Tuning a nanobody against a PemK/MazF family toxin

An arginine on a helix stands out at this site, a positive charge beside a largely hydrophobic patch of alanine, leucine, isoleucine, proline and phenylalanine. The target is a PemK/MazF family toxin from a type II toxin-antitoxin system of a Euryarchaeota archaeon, and the binder is a 120-residue nanobody. All structures and outcomes here are computed, and none has been tested experimentally.

Target sequence: MPLRPGSLITIPFPFTDLTAVKRRPALILIVQGEDLVVCGVTSKVSRRRDAVPLDHRGMAEGRLPAQSEVRPLKLFTIHRALIHTRVGRVSDNTFRRVVALLISSLRRGQGSGRSN

Starting nanobody: QVQLQESGGGLVQPGGSLRLSCAASGSTSRSNLMGWYRQTPGNQRELVATIDGLGGTRYADSLKGRFTISRENAENTVYLQMNSLKPEDTAIYYCKYTDFIYIGRTETYWGQGTQVTVSS

Predicted structure:
């Protein structure tokens, strides 16, 4: 019902040729009025260090059709009206892991490649 | 293409009520924002209320409590219930439909407007 940090939603996303759209899951990180900061979720699970695993144990409400991962660095700001459906909500533990990974990734970028 | 059909306007006495409706048809999407705006001569259209596809609503501050926006599931029809009408509510009321096609792509459609007149 309410949209809040930790909610899982779907949004329409274009195919690369822009002739059709598909629905992709996303995780809400921040709510700012009618704007949402979200990050991507995908069922194409990788060996990447910058992803957080997400399966049924990481869900507090609702379910995903397949084992997935959260990609905290695939960030978007969207208007809430873009939402197609509400899937559910991740566990507090999963959400904390996502936020922690995002923060640590941003801090590494601050120190590794952008010195004066 | 989206077509909007508005209805429900008319003449009413102060303190009365009206219910506006707006039906969107054609190439609609589930990710949309529908709403009502109103306009008096010489002024810009002003927000009255909006509702998104999941039922999230927004109202102009001055109208909250007297007006209620709602929608019927799956049919892209929205209603504006206007209670305790005052002469200053006299305006042309326009339905607006915004399709959120994908990130960064929207399309906006306006209805023809319906006159609401509140006469003392």

Numbering is sequential along each chain, with no antibody scheme, and all mutations are in the binder. At the start, CDR1 lies against target residues A81 to H84. In CDR2, D52 forms a salt bridge with that arginine, target R80, and R58 forms one with target E34. CDR3 covers the patch around target F13 and L82. This design is the current lead as we begin.

1. L54Y replaces a CDR2 leucine that rests on target I83. Predicted affinity decreases sharply. The variant has no reliable binding pose, so its contacts can't be read, but a rigid phenol ring may fit poorly where the smaller leucine sat.

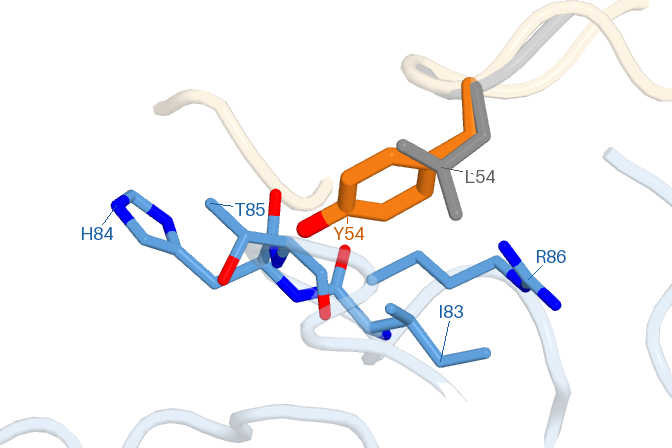
L54Y laid onto the earlier design's pose near target I83, H84, T85 and R86, with the old side chain gray, the new one orange and target residues blue. Throughout, dashed lines are the polar contacts of just the one model drawn; only those that persist from model to model count as bonds in the text.

2. L33V shortens the CDR1 leucine that touches target A81. The result is a large decrease in predicted affinity, with no dependable pose. Alanine offers only a methyl group to pack against, and valine probably lacks the reach to meet it.

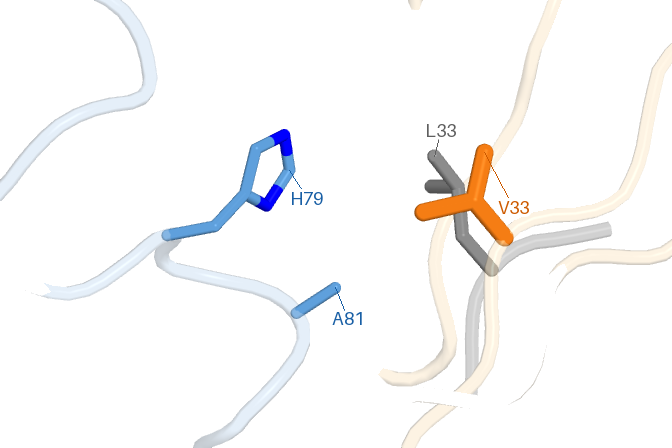
L33V with target H79 and A81.

3. F100Y and Y102T change two CDR3 aromatics, the first lying against target H79, A81 and L82, the second against target F13 and P14. Predicted affinity increases, and both mutations enter the current lead. Y100 keeps the same partners, while T102 trades ring packing for a hydrogen bond to the backbone of target P12. Binder I103 loses touch with target I78. The new bond may anchor the loop, though the gain can't be assigned to either mutation alone.

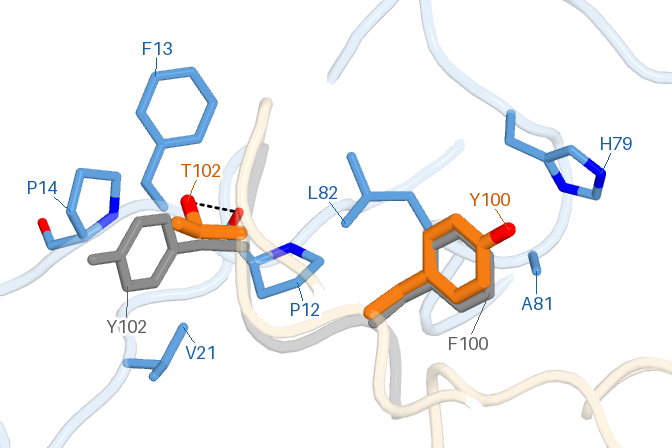
F100Y and Y102T with target P12, F13, P14, H79, A81 and L82.

4. T102N and I103V alter the threonine bonded to target P12 and the isoleucine nestled against target I11, F13 and F76. Predicted affinity decreases steeply. N102 touches target P14 and V21 without the backbone bond, and V103 retains only F13. Either the missing bond or the thinner hydrophobic packing could be responsible.

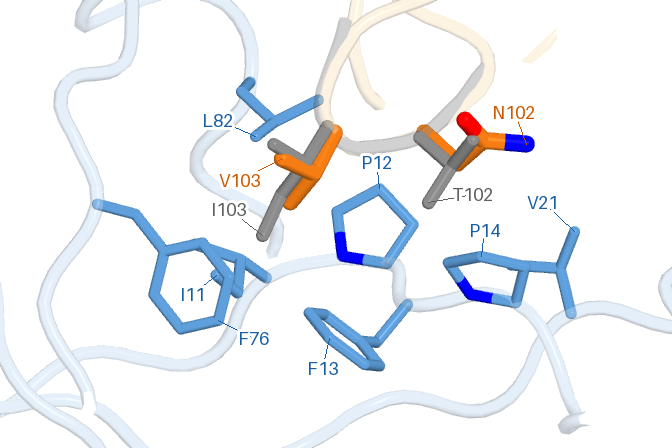
T102N and I103V with target I11, P12, F13, P14, V21 and F76.

5. L54F puts a ring in place of the leucine on target I83, and Y100E replaces the tyrosine covering target H79, A81 and L82. There is a large decrease in predicted affinity, and no convincing pose emerges. Burying a carboxylate against alanine and leucine is likely costly, and position 54 has already fared badly with a ring.

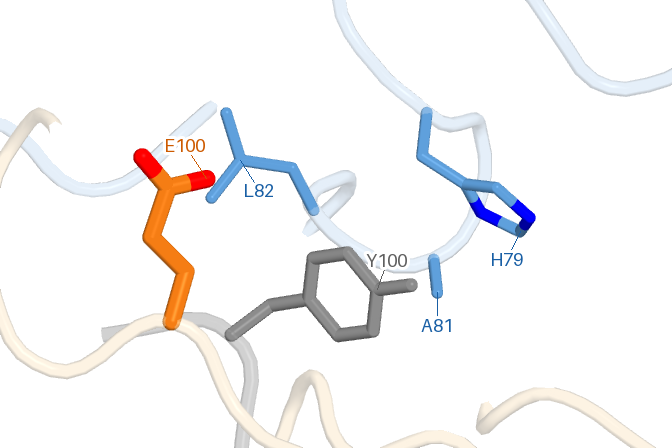
Y100E laid onto the earlier design's pose, with target H79, A81 and L82.

6. L54E swaps the same leucine, next to target I83, for an acid. Predicted affinity decreases greatly, and the binder can't be placed with confidence. Target R80 and R86 are nearby, but any attraction to them apparently fails to repay the loss of a compact hydrophobic contact.

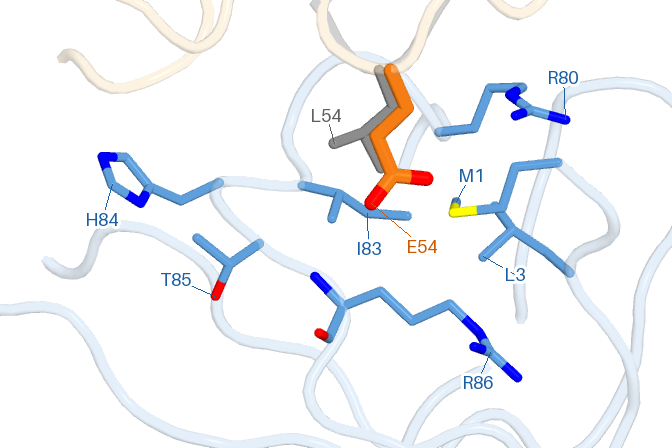
L54E laid onto the earlier design's pose, with target L3, R80, I83 and R86.

7. T102V exchanges hydroxyl for methyl on the residue that hydrogen bonds to the backbone of target P12. A sharp decrease in predicted affinity follows, with no trustworthy pose. Valine has nearly the shape of threonine, so this single mutation is good evidence that the hydroxyl matters.

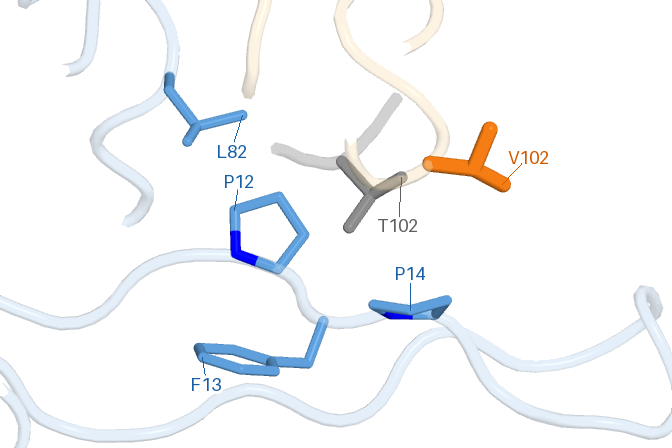
T102V laid onto the earlier design's pose, with target P12, F13, P14 and L82.

8. T102M and I103M put methionines at the bond to target P12 and the contact with target I11, F13 and F76. Predicted affinity decreases by a wide margin. M102 rests on target P14 with no hydrogen bond, M103 gains target I78 but loses I11, and binder R58 comes away from target E34. Flexible chains seem a poor substitute for the shorter, branched pair.

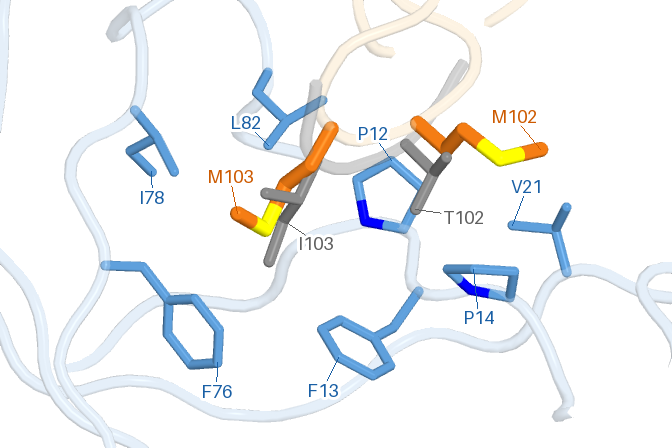
T102M and I103M with target P12, F13, P14, F76 and I78.

9. G56R adds a side chain to a CDR2 glycine that just grazes target R80, while Y100L removes the ring over target H79, A81 and L82. Predicted affinity decreases heavily, leaving no reliable pose. The new arginine may repel R80, or leucine may cover the helix less well than a flat ring does.

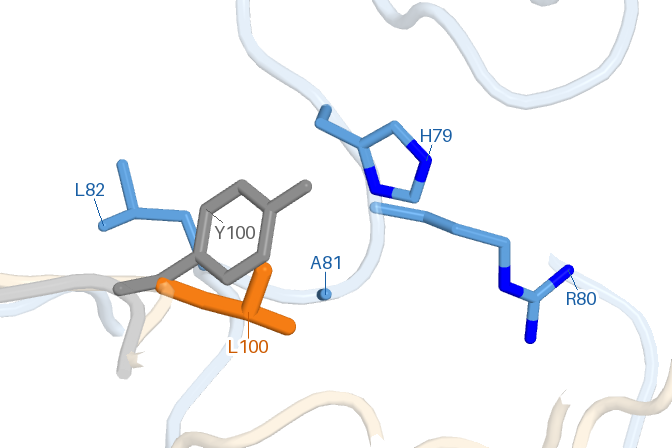
Y100L laid onto the earlier design's pose, with target H79, R80, A81 and L82.

10. S31D changes the CDR1 serine that sits against target L82 and hydrogen bonds to its backbone. This brings a large decrease in predicted affinity, and the binding mode becomes uncertain. Aspartate is bigger, charged and normally unable to donate a side-chain hydrogen bond, which probably suits it poorly to a spot so near the target backbone.

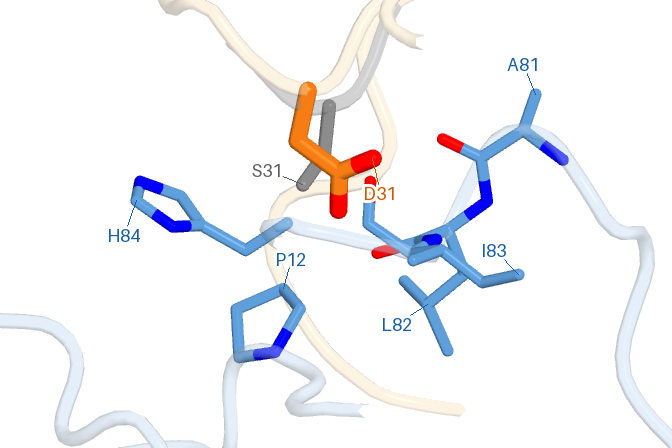
S31D laid onto the earlier design's pose, with target P12, A81, L82, I83 and H84.

11. S31N replaces the serine bonded to target L82, and I101L changes a CDR3 residue that only brushes target P12, V21 and L82. Predicted affinity decreases strongly, with no settled pose. Asparagine is neutral and can donate a hydrogen bond, so size may be the trouble at 31, although I101L could equally be to blame.

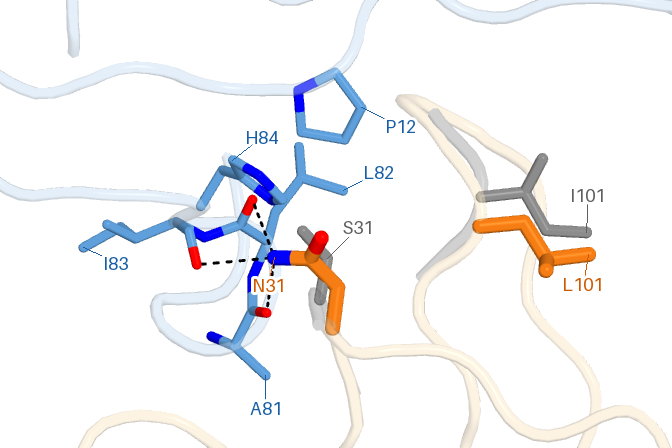
S31N and I101L with target P12, A81, L82, I83 and H84.

12. D52W replaces the aspartate that pairs with target R80 and touches target A81. Predicted affinity decreases drastically, and no credible pose is found. Tryptophan can't form the salt bridge and adds a great deal of bulk, and either could explain the result.

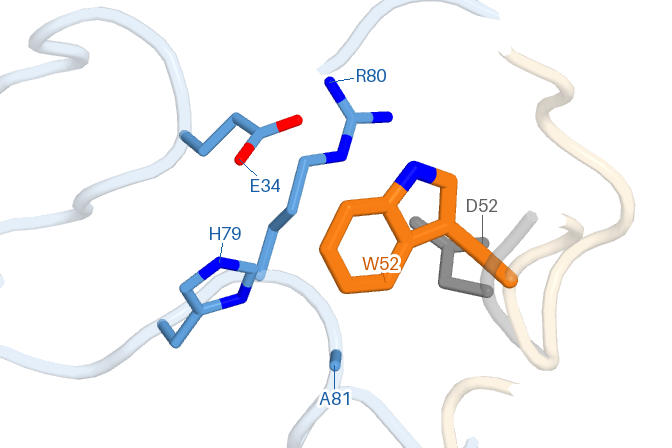
D52W with target E34, H79, R80 and A81.

13. Y100F restores the original ring over target H79, A81 and L82, together with I101L at the light contact with target P12, V21 and L82. The pair gives a large decrease in predicted affinity. F100 keeps its partners, L101 skims only P12, and binder R58 loses target E34. These modest contact changes don't readily explain so large an effect.

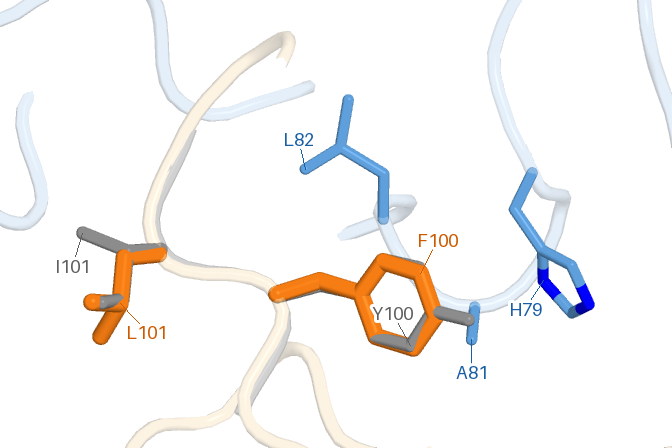
Y100F and I101L with target H79, A81 and L82.

14. T108D changes a CDR3 threonine that has no lasting contact with the target. Predicted affinity increases, so D108 joins Y100 and T102 in the current lead. The aspartate makes no steady contact either, but binder N32 gains a backbone-to-backbone hydrogen bond with target A81. The effect is presumably indirect, perhaps through the way the loops settle, and the contacts don't reveal how.

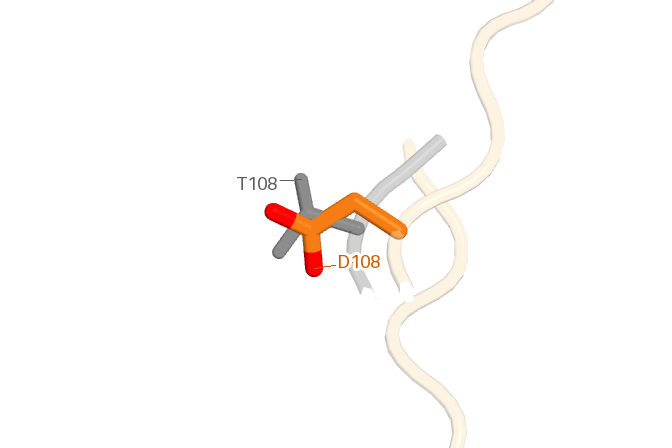
T108D, with no target residue close enough to be drawn.

15. Y100F and T102F put phenylalanine at both positions, where the tyrosine covers target H79, A81 and L82, and the threonine bonds to target P12 and now also touches target V21. Predicted affinity decreases, plainly but not drastically. F100 holds the same contacts, F102 lies on target P14, and binder I103 regains target I78. This resembles the starting arrangement, and ring packing may partly offset the lost hydrogen bond.

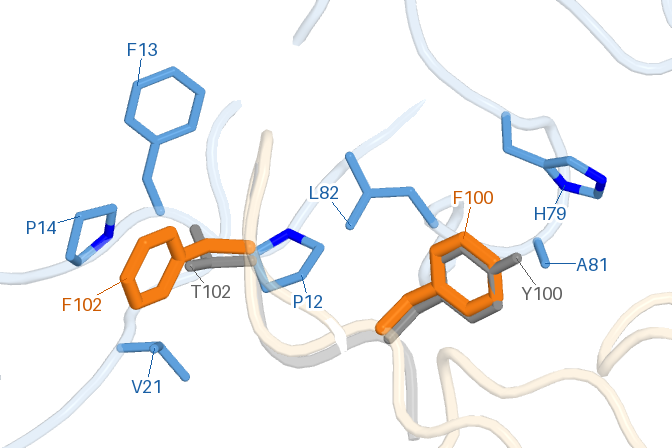
Y100F and T102F with target P12, P14, V21, H79, A81 and L82.

16. T102I places a larger branched residue where threonine bonds to target P12 and meets target V21. Predicted affinity decreases steeply, and the pose is no longer well defined. As with valine, keeping the branch without the hydroxyl appears insufficient.

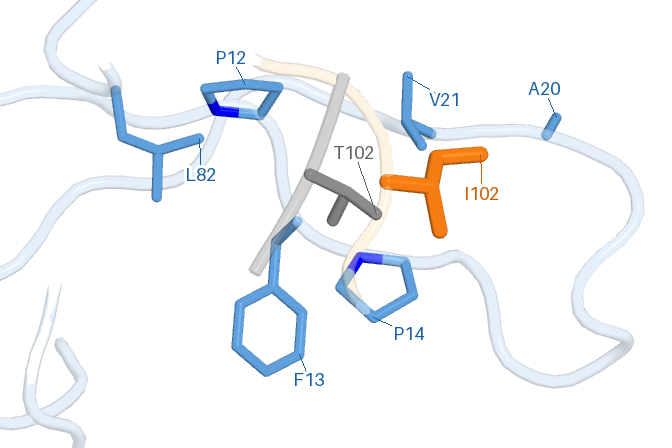
T102I laid onto the earlier design's pose, with target P12, F13, P14 and V21.

17. S31I and I103W enlarge two binder residues. In the current lead, S31 touches target P12 and L82 and bonds to the backbone of L82 and I83, while I103 sits against target I11, F13 and F76. A large decrease in predicted affinity results, with no dependable pose. Isoleucine lacks the serine hydroxyl, and tryptophan may overfill the hydrophobic patch.

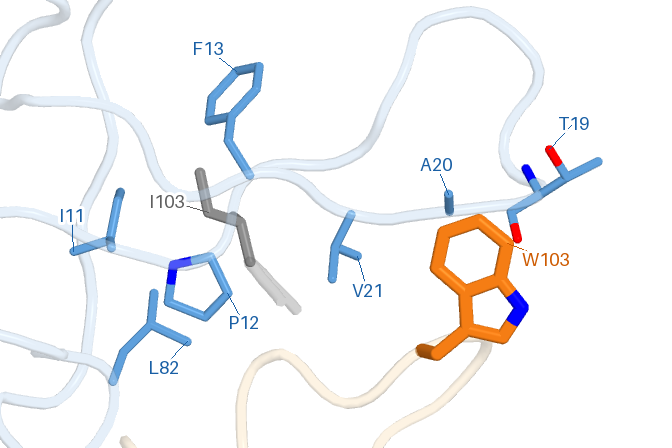
I103W laid onto the earlier design's pose, with target I11, P12, F13, V21 and L82.

18. I101L and T102G change the isoleucine that skirts target P12 and V21 and the threonine that bonds to P12 and leans on V21. Predicted affinity decreases sharply. L101 has only faint contact with target P12, V21 and L82, as does G102 with target P12, P14 and L82, and binder N32 loses its bond to target A81. Glycine removes the hydroxyl and may loosen the loop, though the leucine could contribute too.

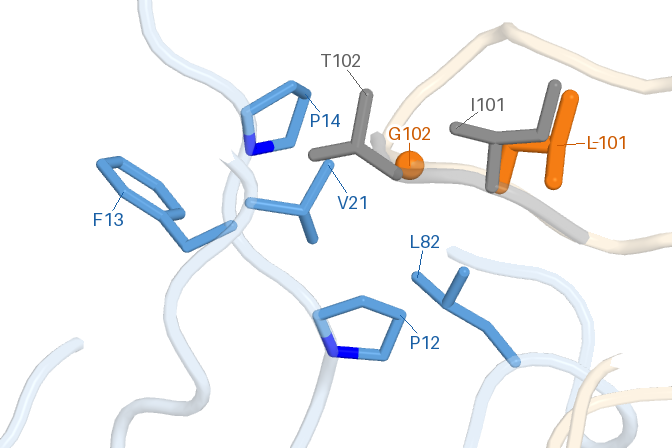
I101L and T102G with target P12, F13, P14, V21 and L82.

The best design overall is variant 14, carrying F100Y, Y102T and T108D. Its predicted affinity is far higher than that of the starting nanobody, and its interface is modelled with moderate confidence.

Final nanobody: QVQLQESGGGLVQPGGSLRLSCAASGSTSRSNLMGWYRQTPGNQRELVATIDGLGGTRYADSLKGRFTISRENAENTVYLQMNSLKPEDTAIYYCKYTDYITIGRTEDYWGQGTQVTVSS

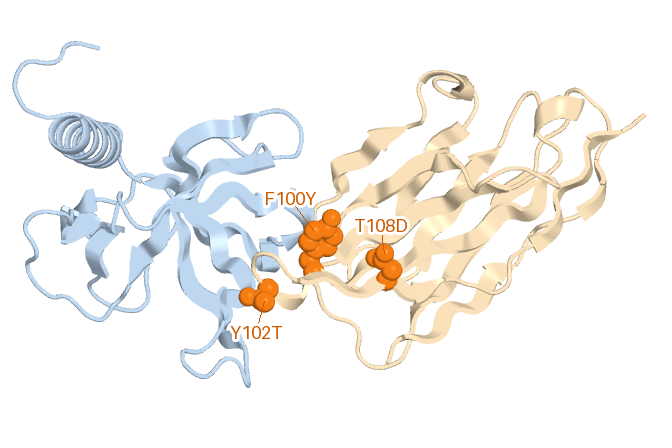
The whole final complex, with the target pale blue, the binder pale orange and side chains that differ from the start as orange spheres.

Along the target stretch from H79 to H84, the predictions favor a close fit with hydrogen bonds to the backbone. That means a small serine at binder position 31 for target L82 and I83, the backbone of binder N32 paired with target A81, and leucine at 33 to reach that same alanine. In CDR2 they favor aspartate at 52 opposite target R80, and leucine at 54 against target L3 and I83. Binder R30 and R58 add packing with target H84 and E34, but neither is varied here.

In CDR3, the predictions favor an aromatic ring at 100 over target H79, A81 and L82, threonine at 102 for the backbone of target P12, and isoleucine at 103 against target I11, F13 and F76. Aspartate at 108 helps from outside the interface.

On the evidence of single mutations, the binder changes to avoid are an acid at 31 or 54, valine at 33, tryptophan at 52, tyrosine at 54, and valine or isoleucine at 102. Arginine at 56, glutamate or leucine at 100, leucine at 101 and the replacements tried at 103 also look unfavorable, though they appear only alongside other mutations.